The starting design is an 83-residue minibinder against the general transcription and DNA repair factor IIH subunit TFB5 from Mycosarcoma maydis. None of the binders here has been made or tested, and all structures and binding effects are predictions.

Target sequence: MKAYKGMLLTCDAAVKQLILSLDERNRFIIMDLDETHLLISPDRIDWLRAELEVELEKNTYTLEP

Starting design: PSEKVKKILKEIEKLAEELEFDGLYGPELIFTVIEESGIVNLVIVDKNNNALLVTIEGISFKDLIELLEELGAKEVKFIFRSN

Folding the sequences together gives this model.
Amino acid sequence: MKAYKGMLLTCDAAVKQLILSLDERNRFIIMDLDETHLLISPDRIDWLRAELEVELEKNTYTLEP
Amino acid sequence: PSEKVKKILKEIEKLAEELEFDGLYGPELIFTVIEESGIVNLVIVDKNNNALLVTIEGISFKDLIELLEELGAKEVKFIFRSN
Repeated sequence: MKAYKGMLLTCDAAVKQLILSLDERNRFIIMDLDETHLLISPDRIDWLRAELEVELEKNTYTLEP
Repeated sequence: PSEKVKKILKEIEKLAEELEFDGLYGPELIFTVIEESGIVNLVIVDKNNNALLVTIEGISFKDLIELLEELGAKEVKFIFRSN
């Protein structure tokens, strides 16, 4: 029997796909629960929030052709 | 009372203590059961989104229901996966 402590993250499907792509480089997702919920390592949640802010801002900023 | 369920519960309590997950017993907690290929992932979430994931192999559905009752689960979401 194994156990992990985590935090529930609720997000829309587009944001979830971005989070999943970030997880490919350096795993921090404990479990993919459903379409809008992820279980995230608690020591990575603040990093994830900061990274999402950068990625979302970068995508918005790079809307030129 | 099932001795198997009592052993499982005692182990969960030990793991929760080691991981500093307070408040293992609910009705305030959200319980999600994710079953895939004989493996049960029990996810327990408090009102602050702190979560405990427990992976249990070889638990029967009857024992799982008894376990959830002992934990004080009021509402449980079941997810069955095939992949």

Strand 3 of the binder pairs with a target strand, with backbone hydrogen bonds from Asn49, Ala51, Leu53 and Thr55 to target Leu8, Gly6, Tyr4 and Lys2, respectively. Helix 1 covers target Met1, Ala3 and Tyr4, while the binder's sheet meets target Met31, Leu33 and Leu39. Below, residues belong to the binder unless marked as the target's, and the parent is the best design so far.

## Step 1: I12F and V54M

Ile12 in helix 1 and Val54 in strand 3 both rest against target Met1. With I12F and V54M, predicted binding gets far worse. No reliable pose emerges, possibly because two larger side chains crowd the same spot.

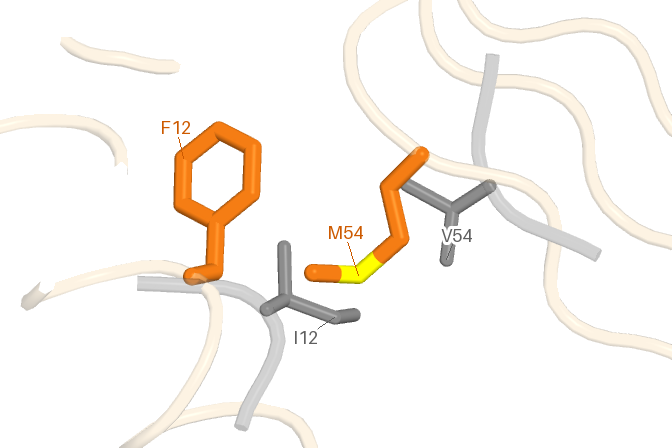
I12F and V54M, with the parent overlaid on the new pose and no target residue in range; close-ups show old side chains gray, new ones orange and target residues blue. The close-ups each come from a single predicted structure, whose polar contacts are dashed; the text follows the consensus of the predictions, so the two can differ.

## Step 2: R81S

Arg81 in strand 4 hydrogen-bonds to the backbone of target Asp32 and Leu33. Grafting R81S onto the parent loosens its modelled grip. Serine makes no lasting contact and is probably too short to reach, and the salt bridge from Lys77 to target Asp34 also disappears.

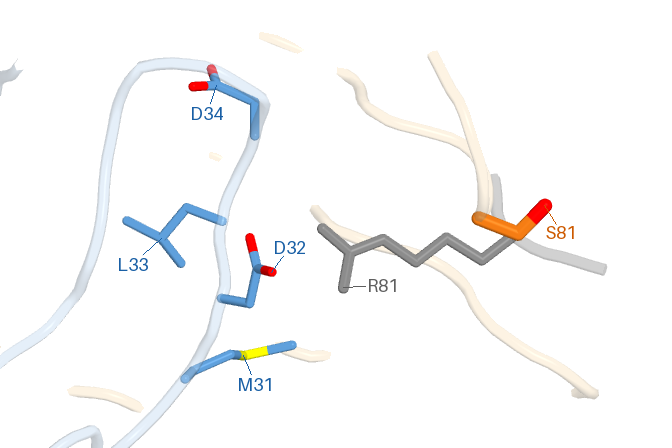
R81S beside target Asp32, Leu33 and Asp34.

## Step 3: A51R and R81L

A51R alters the strand residue paired with target Gly6, and R81L removes the arginine bonded to target Asp32 and Leu33. Per the model, the pair severely impairs recognition. The binder has no dependable placement. Leucine cannot replace arginine's hydrogen bonds, and a long side chain at 51 may obstruct pairing.

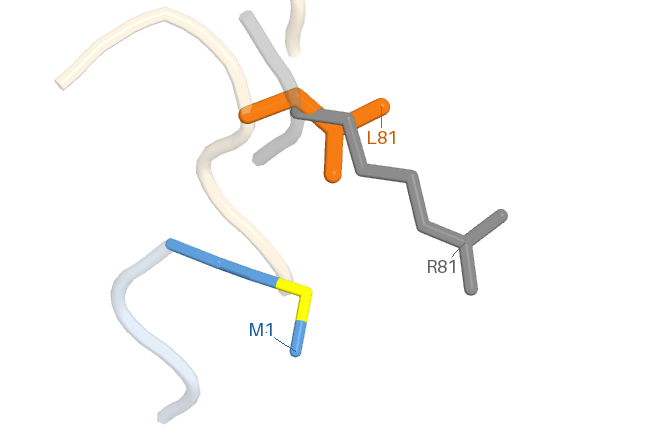
R81L near target Met1, with the parent overlaid on the new pose.

## Step 4: L53V

L53V shortens a side chain lying against target Tyr4, Met31 and Leu39. Computed binding is essentially unaltered, and the parent stays. Valine keeps only the backbone bond and packing with target Tyr4, but Val43 now reaches target Leu39, which may compensate.

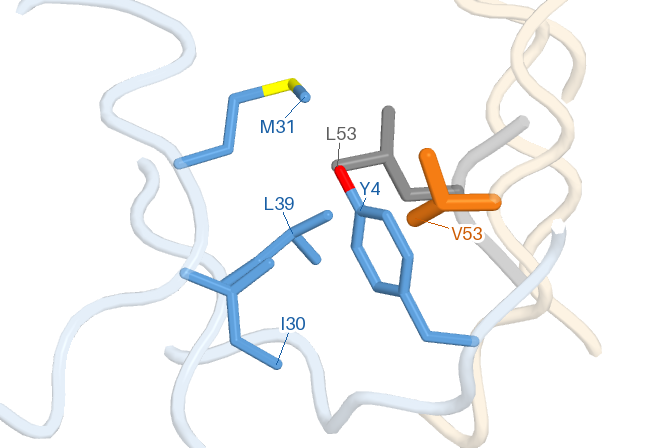
L53V among target Tyr4, Met31 and Leu39.

## Step 5: A51E and T55W

Ala51 and Thr55 pair with target Gly6 and Lys2. When they undergo A51E and T55W, predicted binding gets much worse. No trustworthy complex forms. Charge at 51 or bulk at 55 could disrupt the paired strands, but the two effects are not separated.

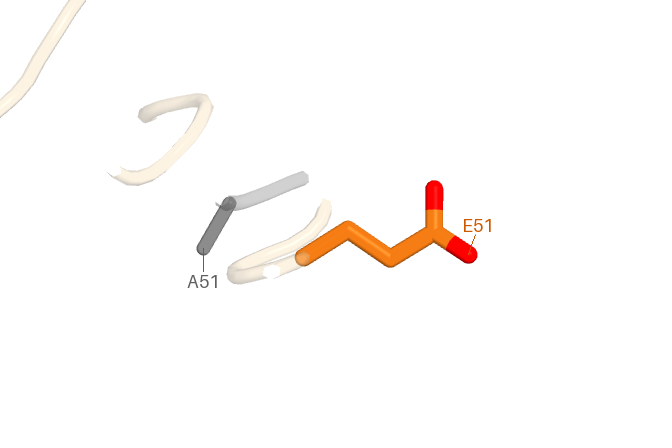
A51E, with the parent overlaid on the new pose and no target residue in range.

## Step 6: E11K

Glu11 in helix 1 leans on target Met1. Adding E11K leaves the predicted grip about the same, and it is not kept. Lysine makes the same contact, which suggests that the side chain's carbon stem matters more here than its charge.

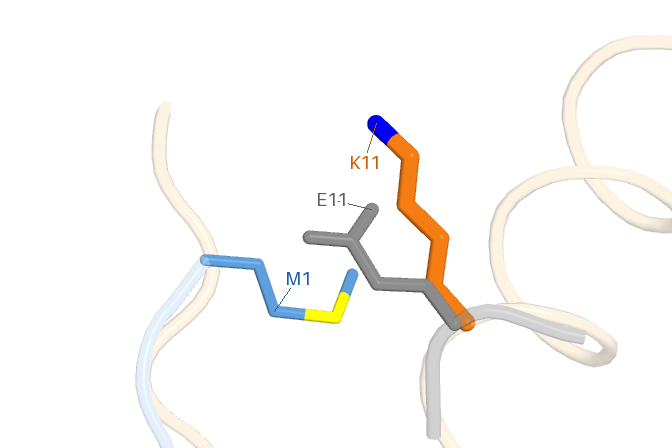
E11K beside target Met1.

## Step 7: N49F and L53Y

N49F replaces a residue touching target Leu8, and L53Y one touching target Tyr4, Met31 and Leu39. The model indicates impaired recognition. Both rings preserve those contacts, and Tyr53 adds target Ile30, but Asn41 loses target Met31 and Ile56 loses target Met1. The added bulk may displace neighboring packing.

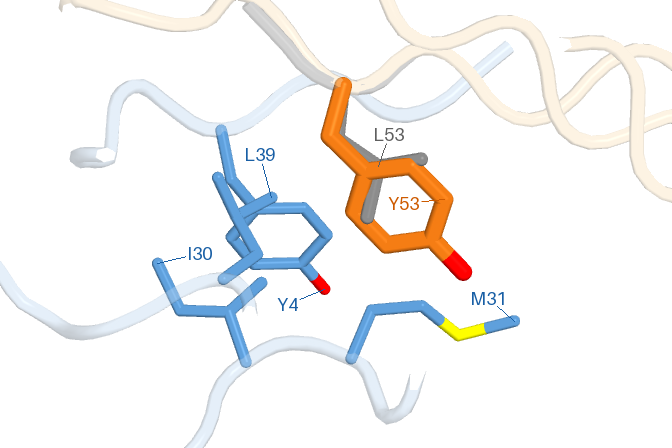
L53Y among target Tyr4, Ile30, Met31 and Leu39.

## Step 8: L15F and K77D

L15F enlarges a helix residue on target Met1 and Ala3, while K77D reverses the charge that pairs with target Asp34. Computed binding is far weaker, and the pose becomes uncertain. Repulsion between the aspartates is plausible, although the phenylalanine may contribute.

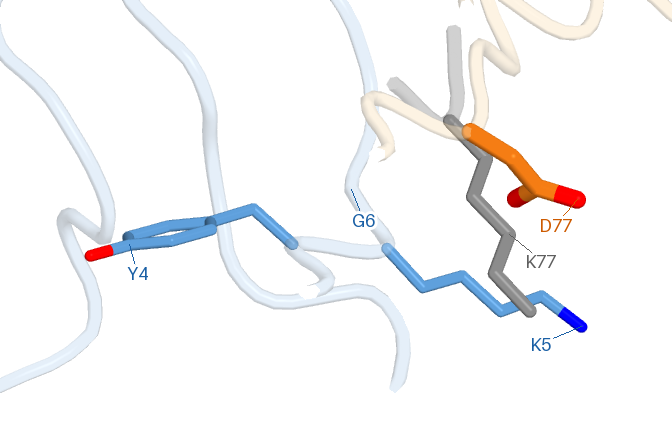
K77D near target Tyr4, Lys5 and Gly6, with the parent overlaid on the new pose.

## Step 9: N41L and V54K

Asn41 in strand 2 contacts target Met31, and Val54 contacts target Met1. With N41L and V54K, predicted binding stays about where it was, and neither is kept. Leu41 holds its contact, while Lys54 only grazes the target. Ile8 and Ile12 lose target Met1, perhaps offset by Phe31 meeting target Leu8 and Leu33.

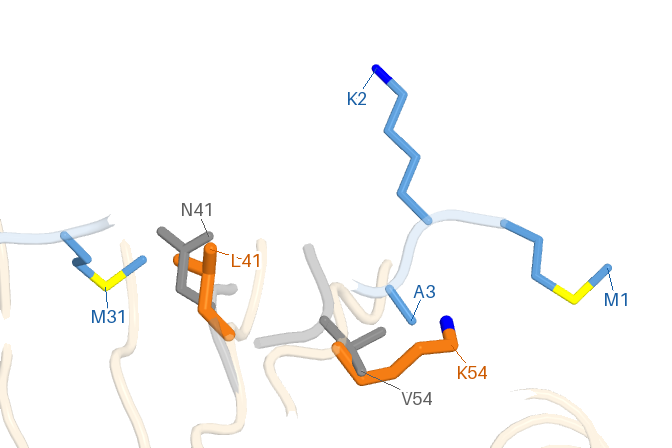
N41L and V54K with target Met1, Lys2, Ala3 and Met31.

## Step 10: L15W

Leu15 lies against target Met1 and Ala3. Grafting L15W onto the parent improves its predicted grip, and this variant becomes the parent. Tryptophan packs against target Ala3 alone, and Ile56 loses target Met1. A broad ring may cover the small alanine well, but the contacts do not explain the gain.

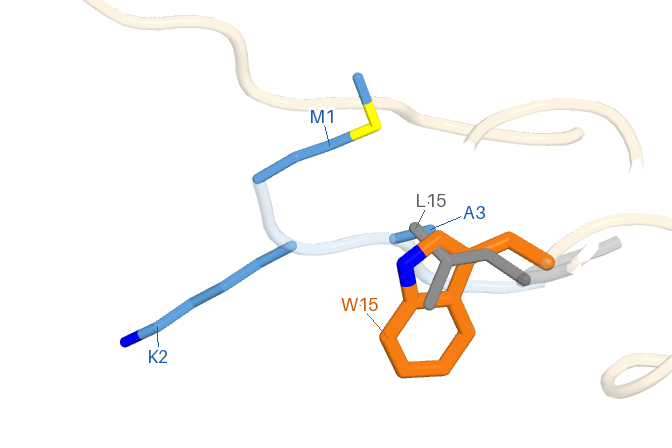
L15W beside target Met1, Lys2 and Ala3.

## Step 11: I39T

I39T changes a strand 2 residue with no persistent target contact. Per the model, recognition probably remains intact, and the parent stays. Threonine also makes no contact, consistent with a position outside the interface.

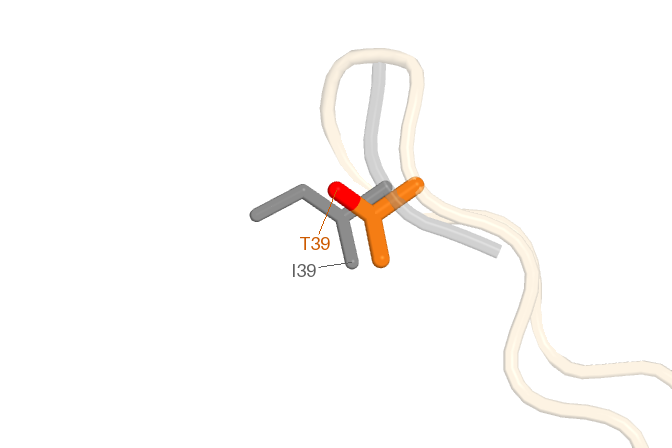
I39T, with no target residue close enough to draw.

## Step 12: W15L and T55I

W15L removes the tryptophan on target Ala3, and T55I replaces a threonine whose backbone pairs with target Lys2. Computed binding is slightly tighter, and both mutations carry forward. Leu15 regains target Met1, while Ile55 keeps the backbone bond and adds packing against target Tyr4. This parent differs from the start only by T55I, so that mutation accounts for the net gain so far. Isoleucine suits a strand, as threonine does, and probably offers the aromatic ring a better nonpolar surface.

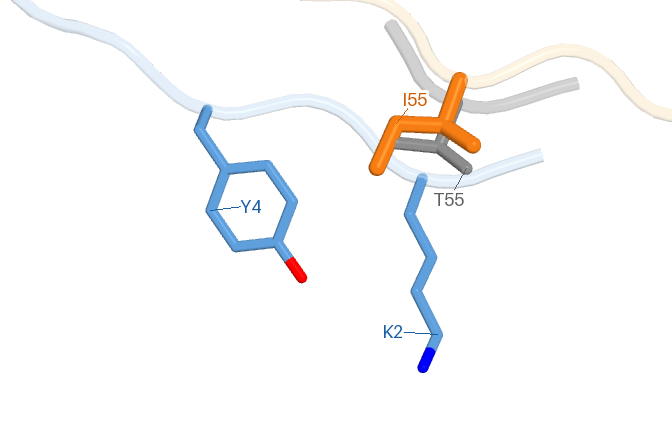
T55I beside target Lys2 and Tyr4.

## Step 13: N50E and G72N

Asn50 in strand 3 brushes target Gly6 and Met7, whereas loop residue Gly72 has no stable contact. With N50E and G72N, predicted binding hardly moves, and the parent stays. Glu50 settles against target Met7, apparently to little benefit, and Asn72 remains unengaged.

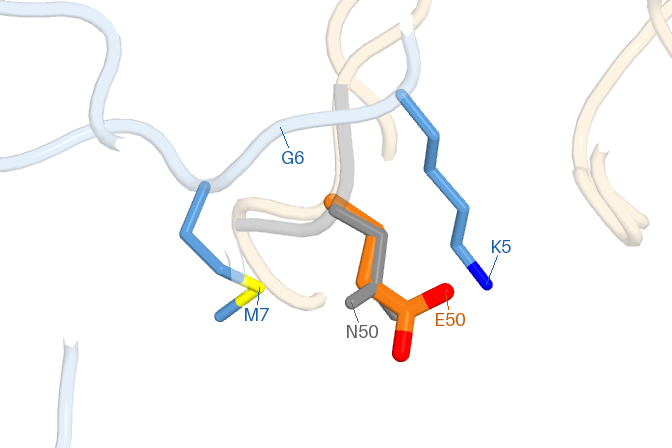
N50E beside target Lys5, Gly6 and Met7.

## Step 14: I34L and N49G

Ile34 in strand 1 touches target Met31 and Leu33, and Asn49 touches target Leu8. Introducing I34L and N49G improves the modelled grip, giving a new parent. Leu34 has no regular contact, and Gly49 keeps only its backbone bond. However, Phe31 gains target Leu8, and Leu19 packs against target Lys5 and takes over Glu20's hydrogen bond to it. The gain may come from this resettling of the interface.

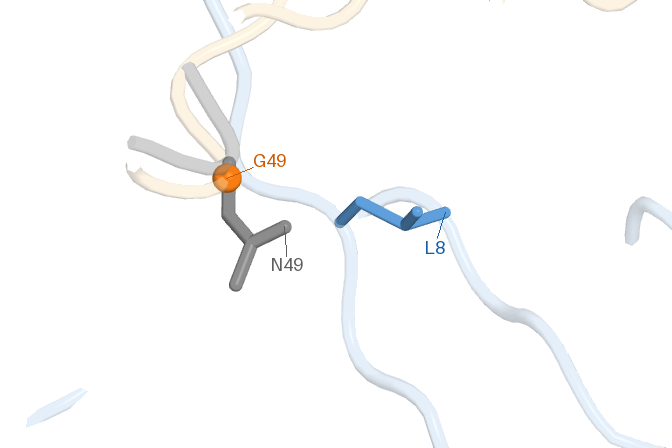
N49G beside target Leu8.

## Step 15: E20D and G49N

E20D shortens a loop residue that skims target Lys5, and G49N restores asparagine opposite target Leu8. The model suggests that recognition is unaffected, and neither is kept. Asp20 remains marginal, and Asn49 again packs against target Leu8. Glycine thus seems dispensable, which hints at a role for Leu34 in step 14 without isolating it.

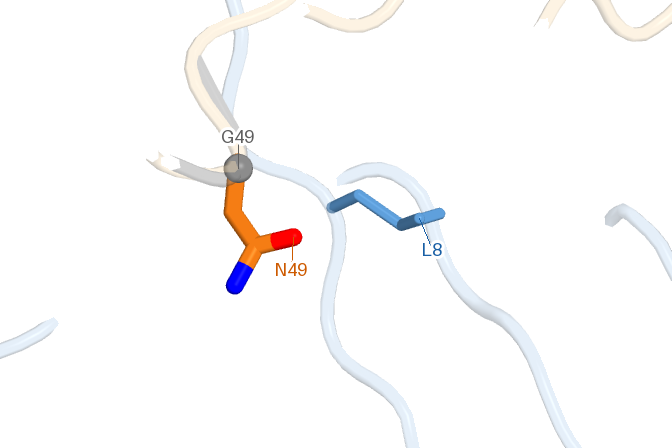
G49N beside target Leu8.

## Step 16: K4A

K4A trims a helix 1 lysine that has no sustained target contact. Computed binding is about the same, so the parent stays. Alanine also stays clear of the target, and Ile8 regains target Met1 without evident benefit.

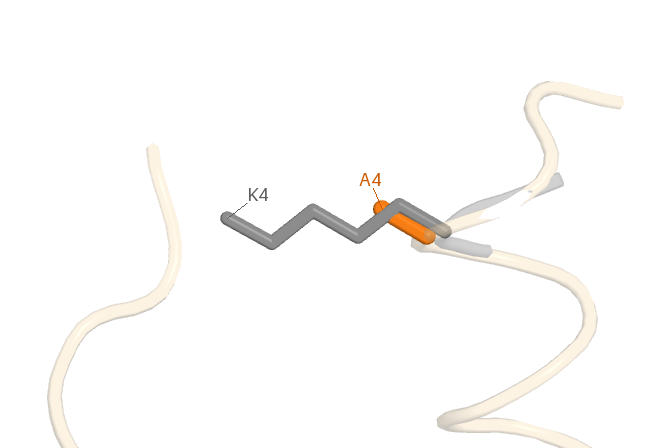
K4A, with no target residue close enough to draw.

## Step 17: G72N and K77I

Gly72 is off the interface, and Lys77 now only grazes target Asp34 and His37. With G72N and K77I, predicted binding stays level, and neither is adopted. Neither new residue engages the target, so lysine at 77 appears unnecessary in this parent.

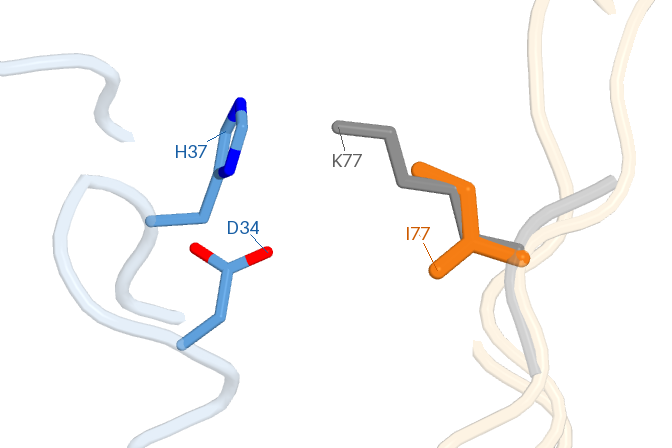
K77I near target Asp34 and His37.

## Step 18: F31I and I55T

Phe31 in strand 1 contacts target Leu8, Leu33 and His37, and Ile55 contacts target Tyr4. Applying F31I and I55T leaves the predicted grip roughly unchanged, and the parent stays. Ile31 loses target Leu33 and Thr55 loses target Tyr4. New packing of Ile8 on target Met1 and Ile79 on target Asp34 may compensate, so the advantage of Ile55 seems to depend on context.

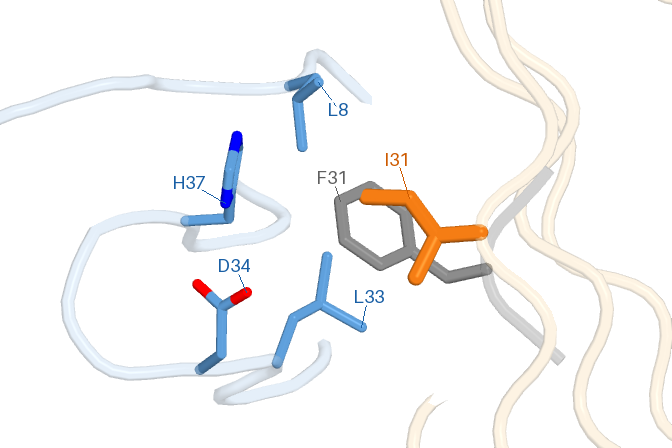
F31I among target Leu8, Leu33, Asp34 and His37.

## Step 19: I12W and R81F

I12W enlarges a residue on target Met1, and R81F replaces the arginine bonded to target Asp32 and Leu33. Computed binding is weaker. Trp12 still meets target Met1, but Phe81 merely brushes target Asp32. The lost hydrogen bonds are a likely cause, as with R81S, though the tryptophan may contribute.

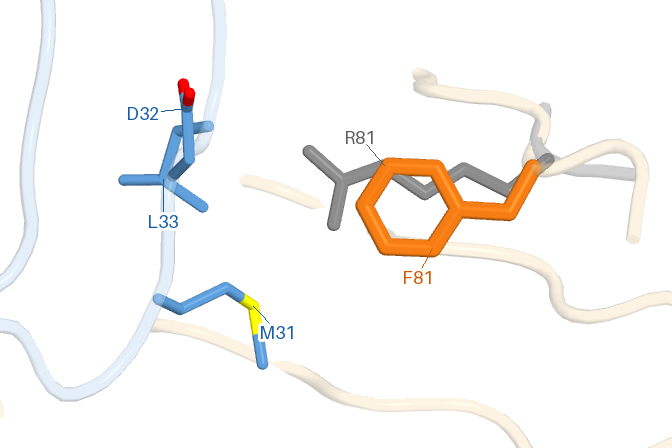
R81F beside target Met31, Asp32 and Leu33.

## The resulting design

The best design comes from step 14. It carries I34L, N49G and T55I and is predicted to bind far better than the start, with a confidently modelled interface.

Final design: PSEKVKKILKEIEKLAEELEFDGLYGPELIFTVLEESGIVNLVIVDKNGNALLVIIEGISFKDLIELLEELGAKEVKFIFRSN

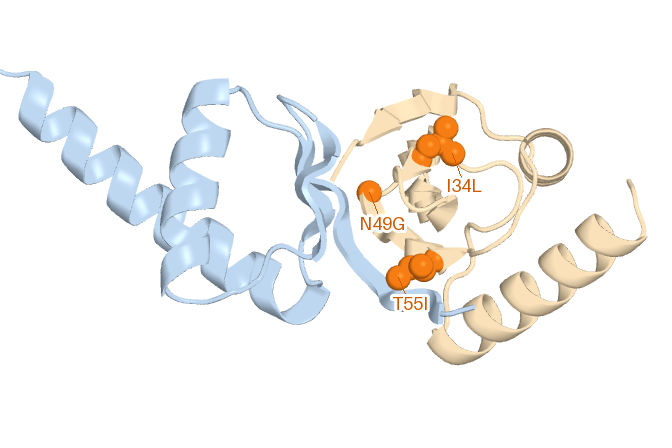
The final complex, with the target pale blue, the binder pale orange and the mutations I34L, N49G and T55I as orange spheres.

The predictions favor a binder strand that pairs through positions 49, 51, 53 and 55 with target Leu8, Gly6, Tyr4 and Lys2. Glycine or asparagine serves at 49, alanine at 51, and leucine or valine at 53, while isoleucine at 55 adds packing against target Tyr4.

Around this strand, the favored side chains are mostly nonpolar. Ile12, Leu15, Leu19 and Val54 cover the target's first residues, and tryptophan also suits position 15. Phe31, Val43, Val45 and Ile79 cover target Leu8, Leu33 and Leu39. Leu34 accompanies this arrangement without a lasting contact of its own. The clearest polar preference is arginine at 81, which reaches the backbone of target Asp32 and Leu33.

The predictions argue against replacing that arginine. On the weaker evidence of paired mutations, they also disfavor long charged residues at 51, tryptophan at 55, aspartate at 77, aromatic rings at both 49 and 53, and added bulk at both 12 and 54.